# Side-chain requirements of a minibinder against Helcococcus acylphosphatase

The target is an acylphosphatase from Helcococcus, a member of a family of small enzymes that hydrolyse acyl phosphates.

Target sequence: MSFWDLFKNKKAEEIPVFADSPLKAYECIFEGRVQGVGFRYTVFDYANKLNLQGWVKNLDNGNVEAVIQGPDEKVDHLIKMMDQYSFAKIEKLNKKEIAINEEFEGFEIR

The starting design is a 79-residue minibinder: NLAENYTPREREDPREYLEILREMREGVRALAAEGKKRELYEAVDRAAEAIIALLESGEAKAAELYPAIDHLFGVLMRQ

In silico complex, binder last:
Amino acid sequence: MSFWDLFKNKKAEEIPVFADSPLKAYECIFEGRVQGVGFRYTVFDYANKLNLQGWVKNLDNGNVEAVIQGPDEKVDHLIKMMDQYSFAKIEKLNKKEIAINEEFEGFEIR
Amino acid sequence: NLAENYTPREREDPREYLEILREMREGVRALAAEGKKRELYEAVDRAAEAIIALLESGEAKAAELYPAIDHLFGVLMRQ
């Protein structure tokens, strides 16, 4: 399995058919080996493929913070995909539901 | 309270990052050999080599190099 297969995860590019689910928003704090491994760019790519809104950024403490907004089942799928991303190692995830931000239009890296 | 769950990460095992960077080098070398975007992939290879050298020498901690490593991933993601 080449680096490109691991990085792009071509088999995960197929998006499952999701049932309609409630719109939710979450603040997620990812702890572990999550910086210096392309984590933010991979979250951005998956979020766009799932049509999710929000943003992701590196924190000075080495953690990654994300706000992820969209149908609840799609948010859960994004997090599952990031748990399977082979270059990162999520040791702890704090996920907290937050208020919907109606001003989000897409997903961005900050 | 997310602040209470926060712990600064001061120590990363450089061997894990060396492994990732070596895998990146193998990948871009294979792509360069196919002839696709050769100059780009060769530049990524040389950048990864430089980062590996800094990690192996101990001149830099992995945390100091995260922006550079993430930049390489960002370049590759856009391909």

The site centres on the target's Gln35–Gly38 loop and the helix that follows, which carries Arg40 and Tyr41. Around these lie the aromatic Phe3, Trp4 and Phe7 of the N-terminal helix, Phe87 in another loop, and the charged strand residues Arg33, Lys89 and Glu91. The binder approaches mainly through helices 1 and 3.

Every verdict on binding derives from a prediction of the interface, so structures and outcomes alike are computed, not measured. Each mutant is made from, and compared with, the incumbent, the best design up to that point.

## Helix 3 and neighbouring positions

The first mutant combines E23A with F73Y and is predicted to be damaging. In the starting design, the binder's Glu23 rests against target Phe87, while its Phe73 lies among target Phe3, Val37, Gly38 and Phe87. The mutant has no reliable bound pose. A tyrosine hydroxyl may be hard to accommodate in such apolar surroundings, but the shortening of residue 23 could also be responsible.

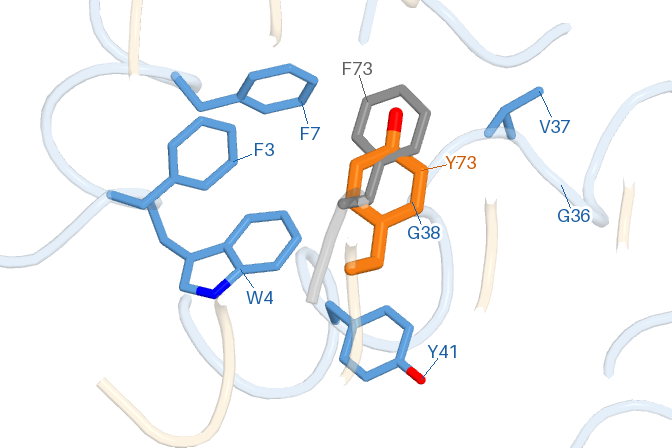
F73Y beside target Phe3, Val37, Gly38 and Tyr41, with the old side chain in gray, the new one in orange and target residues in blue. Only one of the repeated predictions is pictured each time, with dashes for its possible hydrogen bonds; only those that persist from model to model count as bonds in the text.

N5V with Y66L is predicted to be severely damaging. Binder Asn5, in the N-terminal loop, has no persistent contact, whereas Tyr66 of helix 3 covers target Gln35 and Gly36. The mutant cannot be placed with confidence. Glycine leaves the backbone exposed, and a flat ring may cover it better than branched leucine, although the two replacements are not separated.

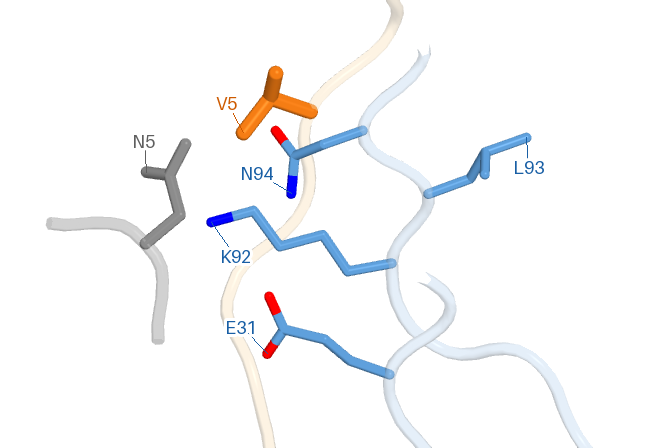
N5V, laid onto the incumbent's pose, near target Glu31, Lys92 and Asn94.

On its own, L76A is predicted to be highly damaging. The binder's Leu76 leans on target Phe3, and with alanine there no dependable complex emerges. A methyl group is probably too short to reach the ring, which suggests that this hydrophobic contact helps hold the whole interface in place.

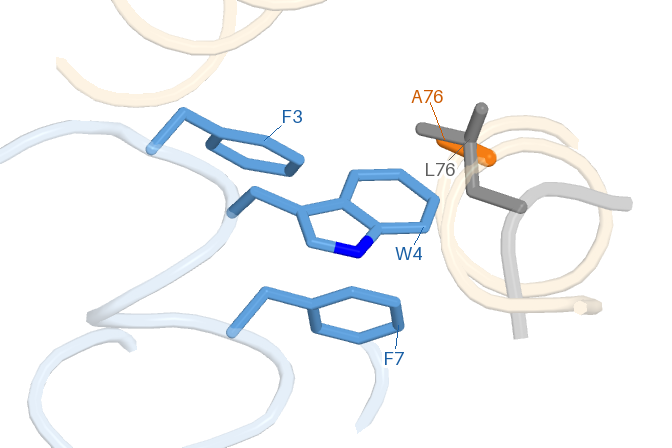
L76A, overlaid on the incumbent's pose, with target Phe3, Trp4 and Phe7.

## Helix 1 and the chain ends

The charge reversal E16R is predicted to be strongly damaging. Binder Glu16, in helix 1, lies against target Arg33 and forms a salt bridge with it. Arginine would exchange that attraction for repulsion, and the model no longer settles on a pose.

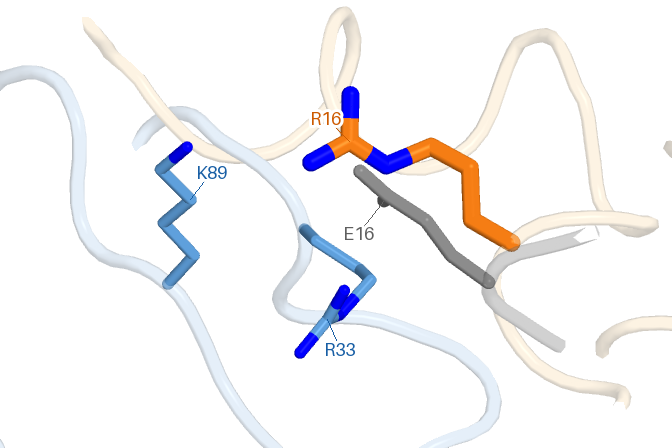
E16R, set on the incumbent's pose, with target Arg33 and Lys89.

For E16V, too, the prediction is severe damage. Valine cannot repel target Arg33, yet the binding mode again becomes uncertain. The two replacements together imply that losing the glutamate is itself costly, most likely because the salt bridge goes with it.

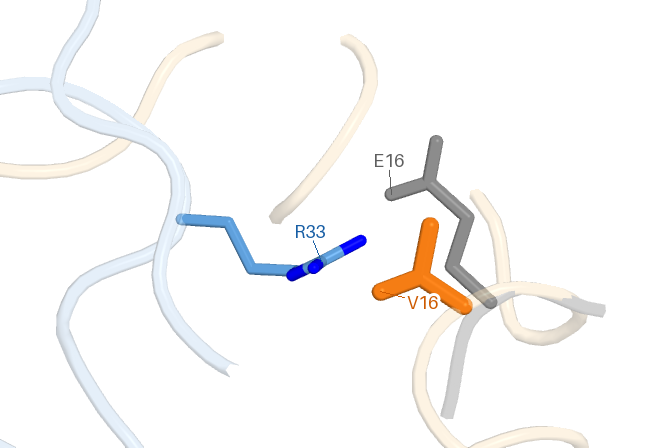
E16V, superposed on the incumbent's pose, beside target Arg33.

Pairing P8R with Q79W is predicted to be very damaging. Neither the binder's Pro8, at the start of helix 1, nor its terminal Gln79 holds a lasting contact, and the mutant yields no trustworthy pose. The contacts do not explain this result.

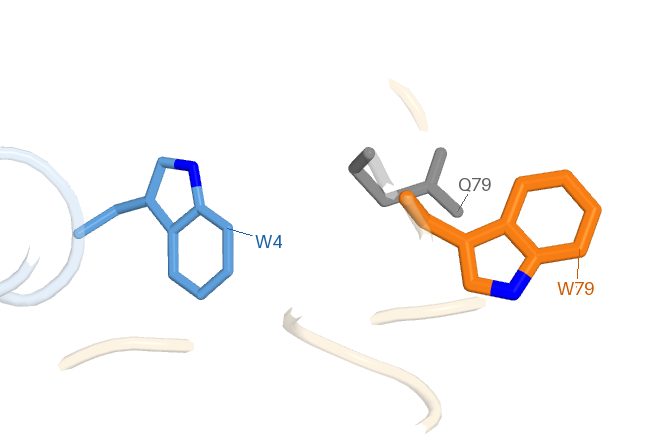
Q79W with target Trp4.

L2P is predicted to be advantageous and becomes the incumbent. Leu2, in the binder's opening loop, has no regular partner, and proline only grazes target Glu31. The gains arise elsewhere: binder Ala3 makes a backbone hydrogen bond with target Asn61, and binder Arg11 forms a salt bridge with target Glu91. Proline restricts the backbone, so it may act by ordering this end of the chain.

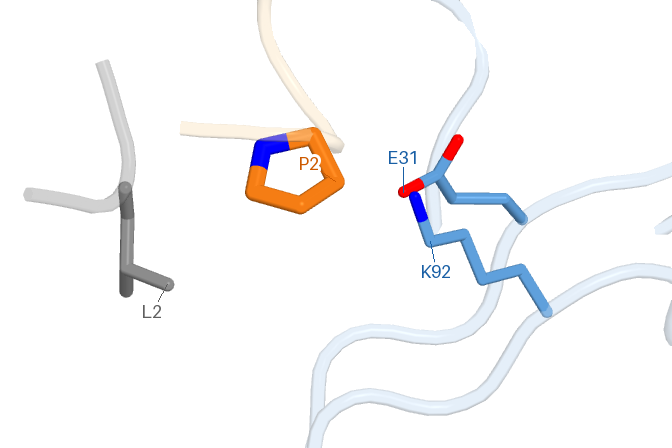
L2P near target Glu31 and Lys92, with the old binder laid onto the new pose.

Added to this incumbent, G27F is predicted to be damaging. Gly27 of binder helix 1 makes no steady contact, while phenylalanine reaches target Trp4. However, the hydrogen bond between binder Ala3 and target Asn61 disappears. In this setting, fitting the ring may cost more elsewhere than the new packing repays.

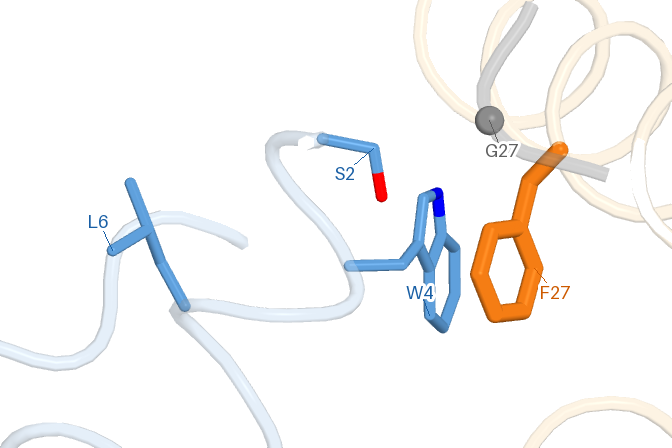
G27F with target Ser2, Trp4 and Leu6.

At the same position, G27N is predicted to be far more damaging, and it leaves no credible pose. The binder's residue 27 faces the target's hydrophobic N-terminal helix, where an amide would plausibly shed water without finding hydrogen-bond partners.

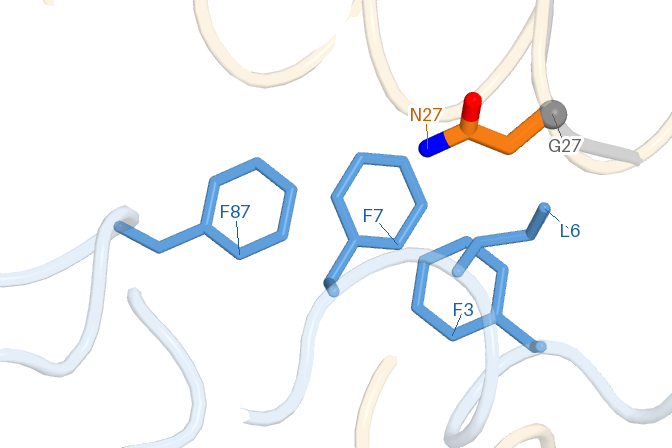
G27N, placed on the incumbent's pose, with target Phe3, Leu6, Phe7 and Phe87.

## The glycine loop and the surrounding surface

R11M together with D70P is predicted to be severely damaging. Binder Arg11 pairs with target Glu91. Asp70, in binder helix 3, sits against target Gly36, hydrogen-bonds to the backbone of Gly36, Val37 and Gly38, and forms a salt bridge with Arg40. A carboxylate suits such a run of backbone amides, whereas proline lacks that chemistry and can distort a helix. No convincing pose remains, though the share of each replacement is unknown.

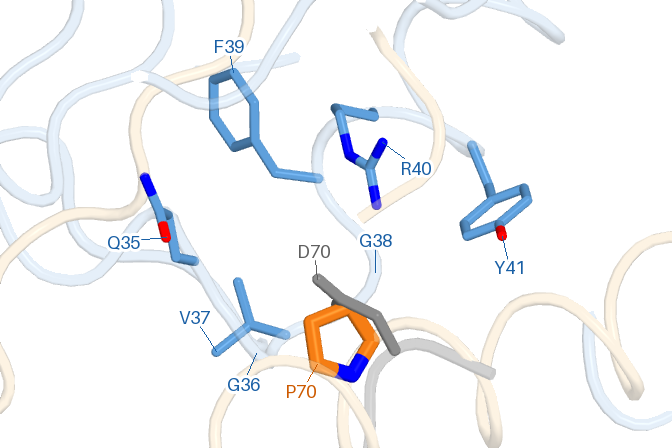
D70P, laid onto the incumbent's pose, against the target segment from Gln35 to Tyr41.

Heavy damage is also predicted for D70N with L76K. Asparagine keeps the shape of binder Asp70 but loses the charge that complements the target's loop and Arg40. Lysine, in place of Leu76, brings a charge to the apolar ring of target Phe3. Either could account for the absence of a well-defined complex.

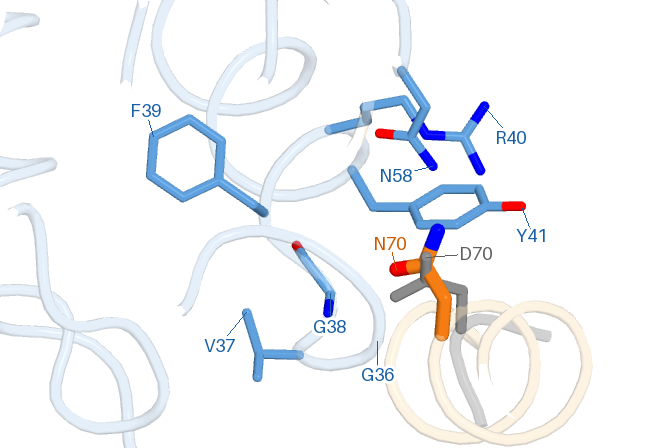
D70N, overlaid on the incumbent's pose, with target Gly36, Val37, Gly38 and Arg40.

The single replacement M77A is predicted to be highly damaging. Met77 of binder helix 3 rests on target Tyr41; alanine keeps that contact and adds target Trp4, but the pose shifts. Binder Phe73 gains packing on target Gly36 as Asp70 loses it, and the links from binder Ala3 to target Asn61 and from Arg11 to Glu91 break. The long methionine side chain thus appears to help set the binder's position.

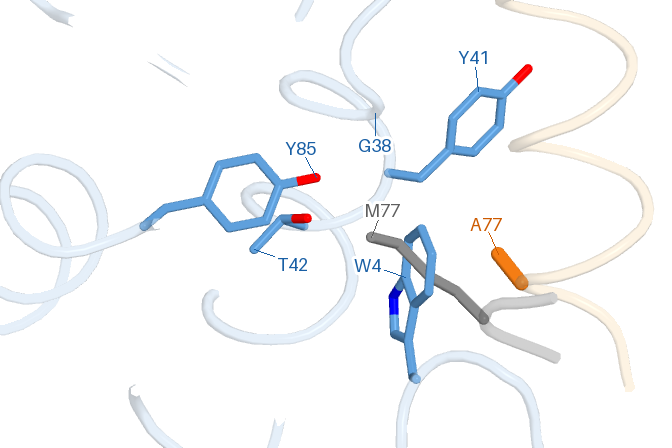
M77A with target Trp4, Tyr41, Thr42 and Tyr85.

Combining R11D and L76Y is predicted to be strongly damaging, with the binder's placement left unresolved. Aspartate would put a like charge opposite target Glu91, the partner of binder Arg11. Tyrosine is bulkier and more polar than Leu76 and may fit poorly against target Phe3. This mutant cannot distinguish the two effects.

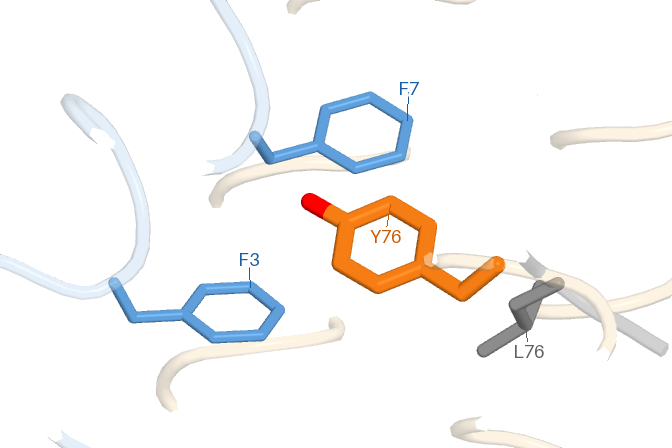
L76Y beside target Phe3 and Phe7.

E16R, now accompanied by L31A, is predicted to be very damaging. Leu31 of binder helix 1 has no stable target contact, while Glu16 still bridges to target Arg33. The charge reversal abolished a reliable pose by itself earlier, so the same result here says little about Leu31.

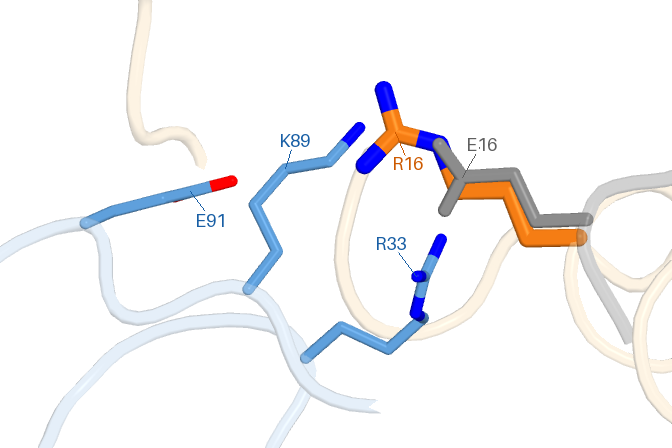
E16R, set on the incumbent's pose, with target Arg33, Lys89 and Glu91.

Y6F with L76A is predicted to be severely damaging and gives no secure pose. The binder's loop residue Tyr6 only brushes target Glu31, Gly32, Asn61 and Asn63. Shortening Leu76, the partner of target Phe3, was already costly alone and could explain the outcome, leaving the value of the Tyr6 hydroxyl open.

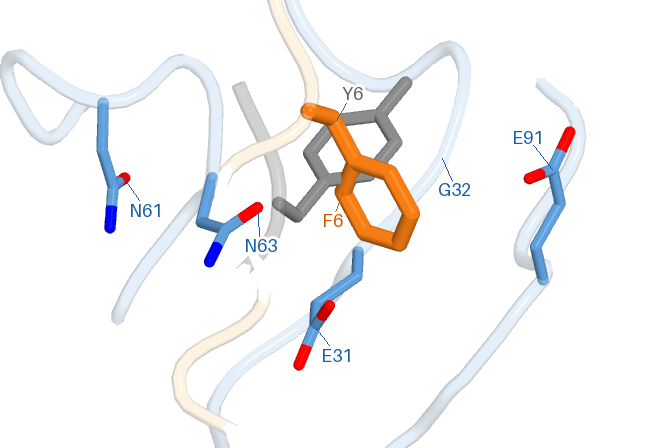
Y6F with target Glu31, Gly32, Asn61 and Asn63.

## The rim and the aromatic patch

The mutant carrying E34R and H71D is predicted to be advantageous, and both replacements are carried forward. Neither Glu34 in binder helix 1 nor His71 in helix 3 has a consistent contact; the new arginine just reaches target Met1, and the aspartate skims Tyr41. The pose shifts, letting binder Arg9 lie against target Gly32 and hydrogen-bond to its backbone, while the Ala3 and Arg11 links to the target lapse. Those links are therefore dispensable here. Altered charge at the rim may favor the new pose, but neither replacement can be credited alone.

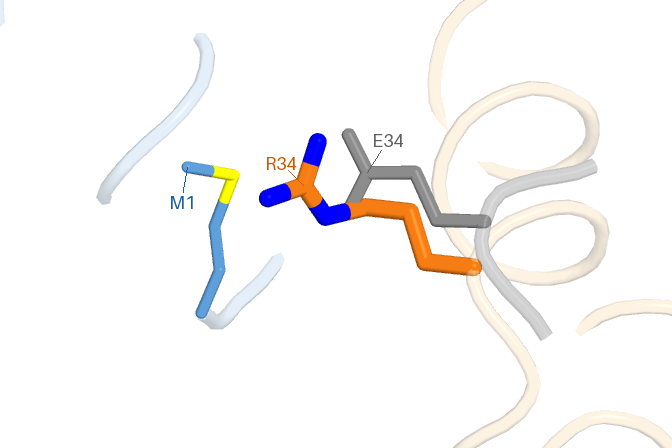
E34R beside target Met1.

Y6W with R34G is predicted to be damaging. Binder Tyr6 now has no steady partner, and tryptophan finds one in target Glu31, but glycine gives up the faint contact of Arg34 with target Met1. The pose moves, and binder Met24 comes away from target Phe3. Losing that hydrophobic packing may outweigh the peripheral gain, and glycine could also loosen helix 1.

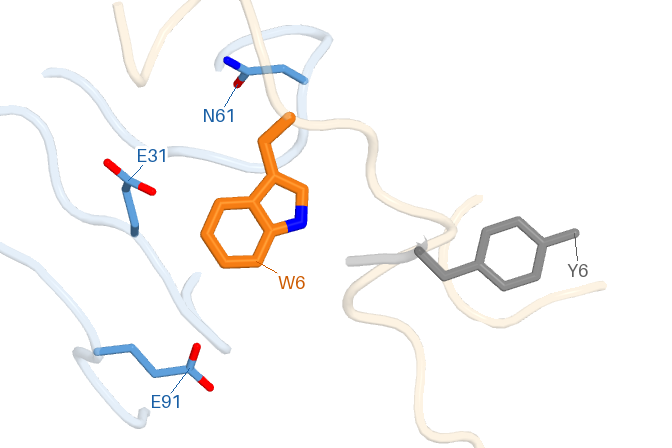
Y6W near target Glu31, Asn61 and Glu91, with the old binder laid onto the new pose.

Together, P14Q and G27F are predicted to be advantageous, giving a new incumbent. Position 14 of binder helix 1 has no sustained contact before or after. Gly27 only skirts target Phe3 and Leu6, whereas phenylalanine nestles among Phe3, Trp4 and Phe7. Binder Ile20 and Glu23 also close onto target Phe3, and Glu16 gains a salt bridge with target Lys89, although Arg9 leaves target Gly32. G27F alone was damaging earlier, when it packed only on Trp4. The intervening shift in pose, or P14Q, may be what lets the ring join the full aromatic cluster.

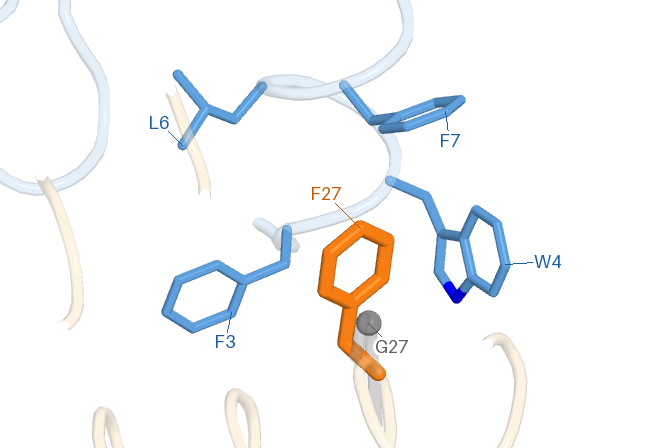
G27F among target Phe3, Trp4, Leu6 and Phe7.

F73A is predicted to be severely damaging. The binder's Phe73 spans target Phe3, Val37, Gly38 and Phe87, linking the N-terminal helix to the glycine loop. Alanine would presumably leave a cavity at this junction, and no confident binding mode is found.

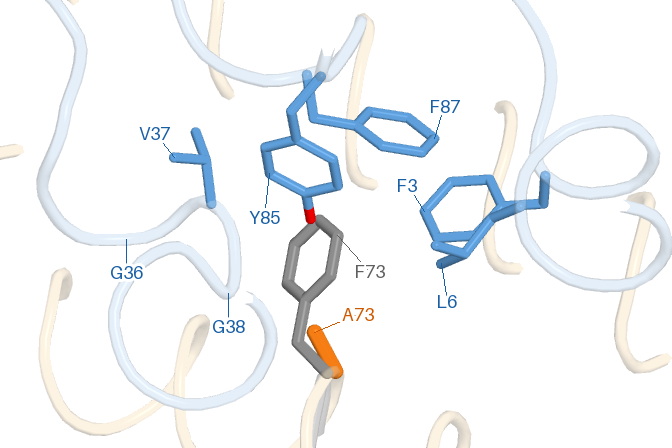
F73A, superposed on the incumbent's pose, with target Phe3, Val37, Gly38 and Phe87.

## Requirements of the site

The best design carries L2P, P14Q, G27F, E34R and H71D. Its modelled interface is confident, and it is predicted to bind far better than the starting design.

Final sequence: NPAENYTPREREDQREYLEILREMREFVRALAARGKKRELYEAVDRAAEAIIALLESGEAKAAELYPAIDDLFGVLMRQ

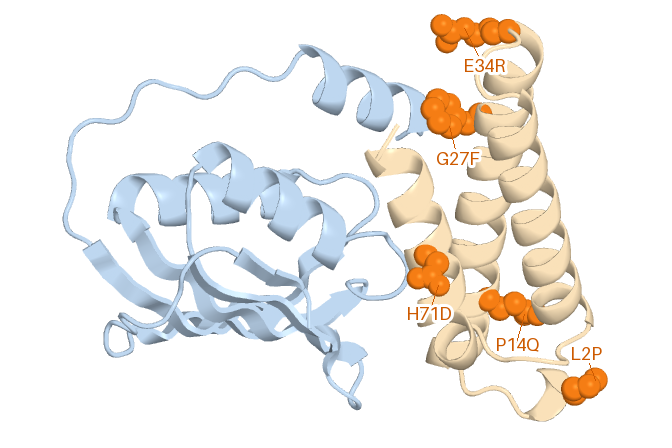
The final complex, with the target in pale blue, the binder in pale orange and the side chains that differ from the start as orange spheres.

The predictions favor a continuous hydrophobic surface against the target's N-terminal helix. Binder Phe73 and Leu76 are central, joined around target Phe3 by Ile20 and Met24, while Ala30 and Leu31 meet target Trp4. Met77 supplies a long apolar side chain that reaches target Leu6, Tyr41 and Thr42. Phenylalanine at binder position 27 is favored conditionally, in a design where it engages Phe3, Trp4 and Phe7 together.

The polar part of the site favors carboxylates. Binder Glu16 pairs with target Arg33 and Lys89, and Asp70 meets the glycine loop's backbone and Arg40, although Asp70 is only ever replaced alongside another residue. Binder Tyr17 and Tyr66 cover that loop with flat rings, and Arg9 complements target Glu91.

The predictions argue against trimming binder positions 73, 76 or 77 to alanine, removing the acid at 16, or placing a polar amide at 27. They also discourage adding bulk merely to gain a contact, since new packing is worth little if the rest of the binder is drawn away from the target.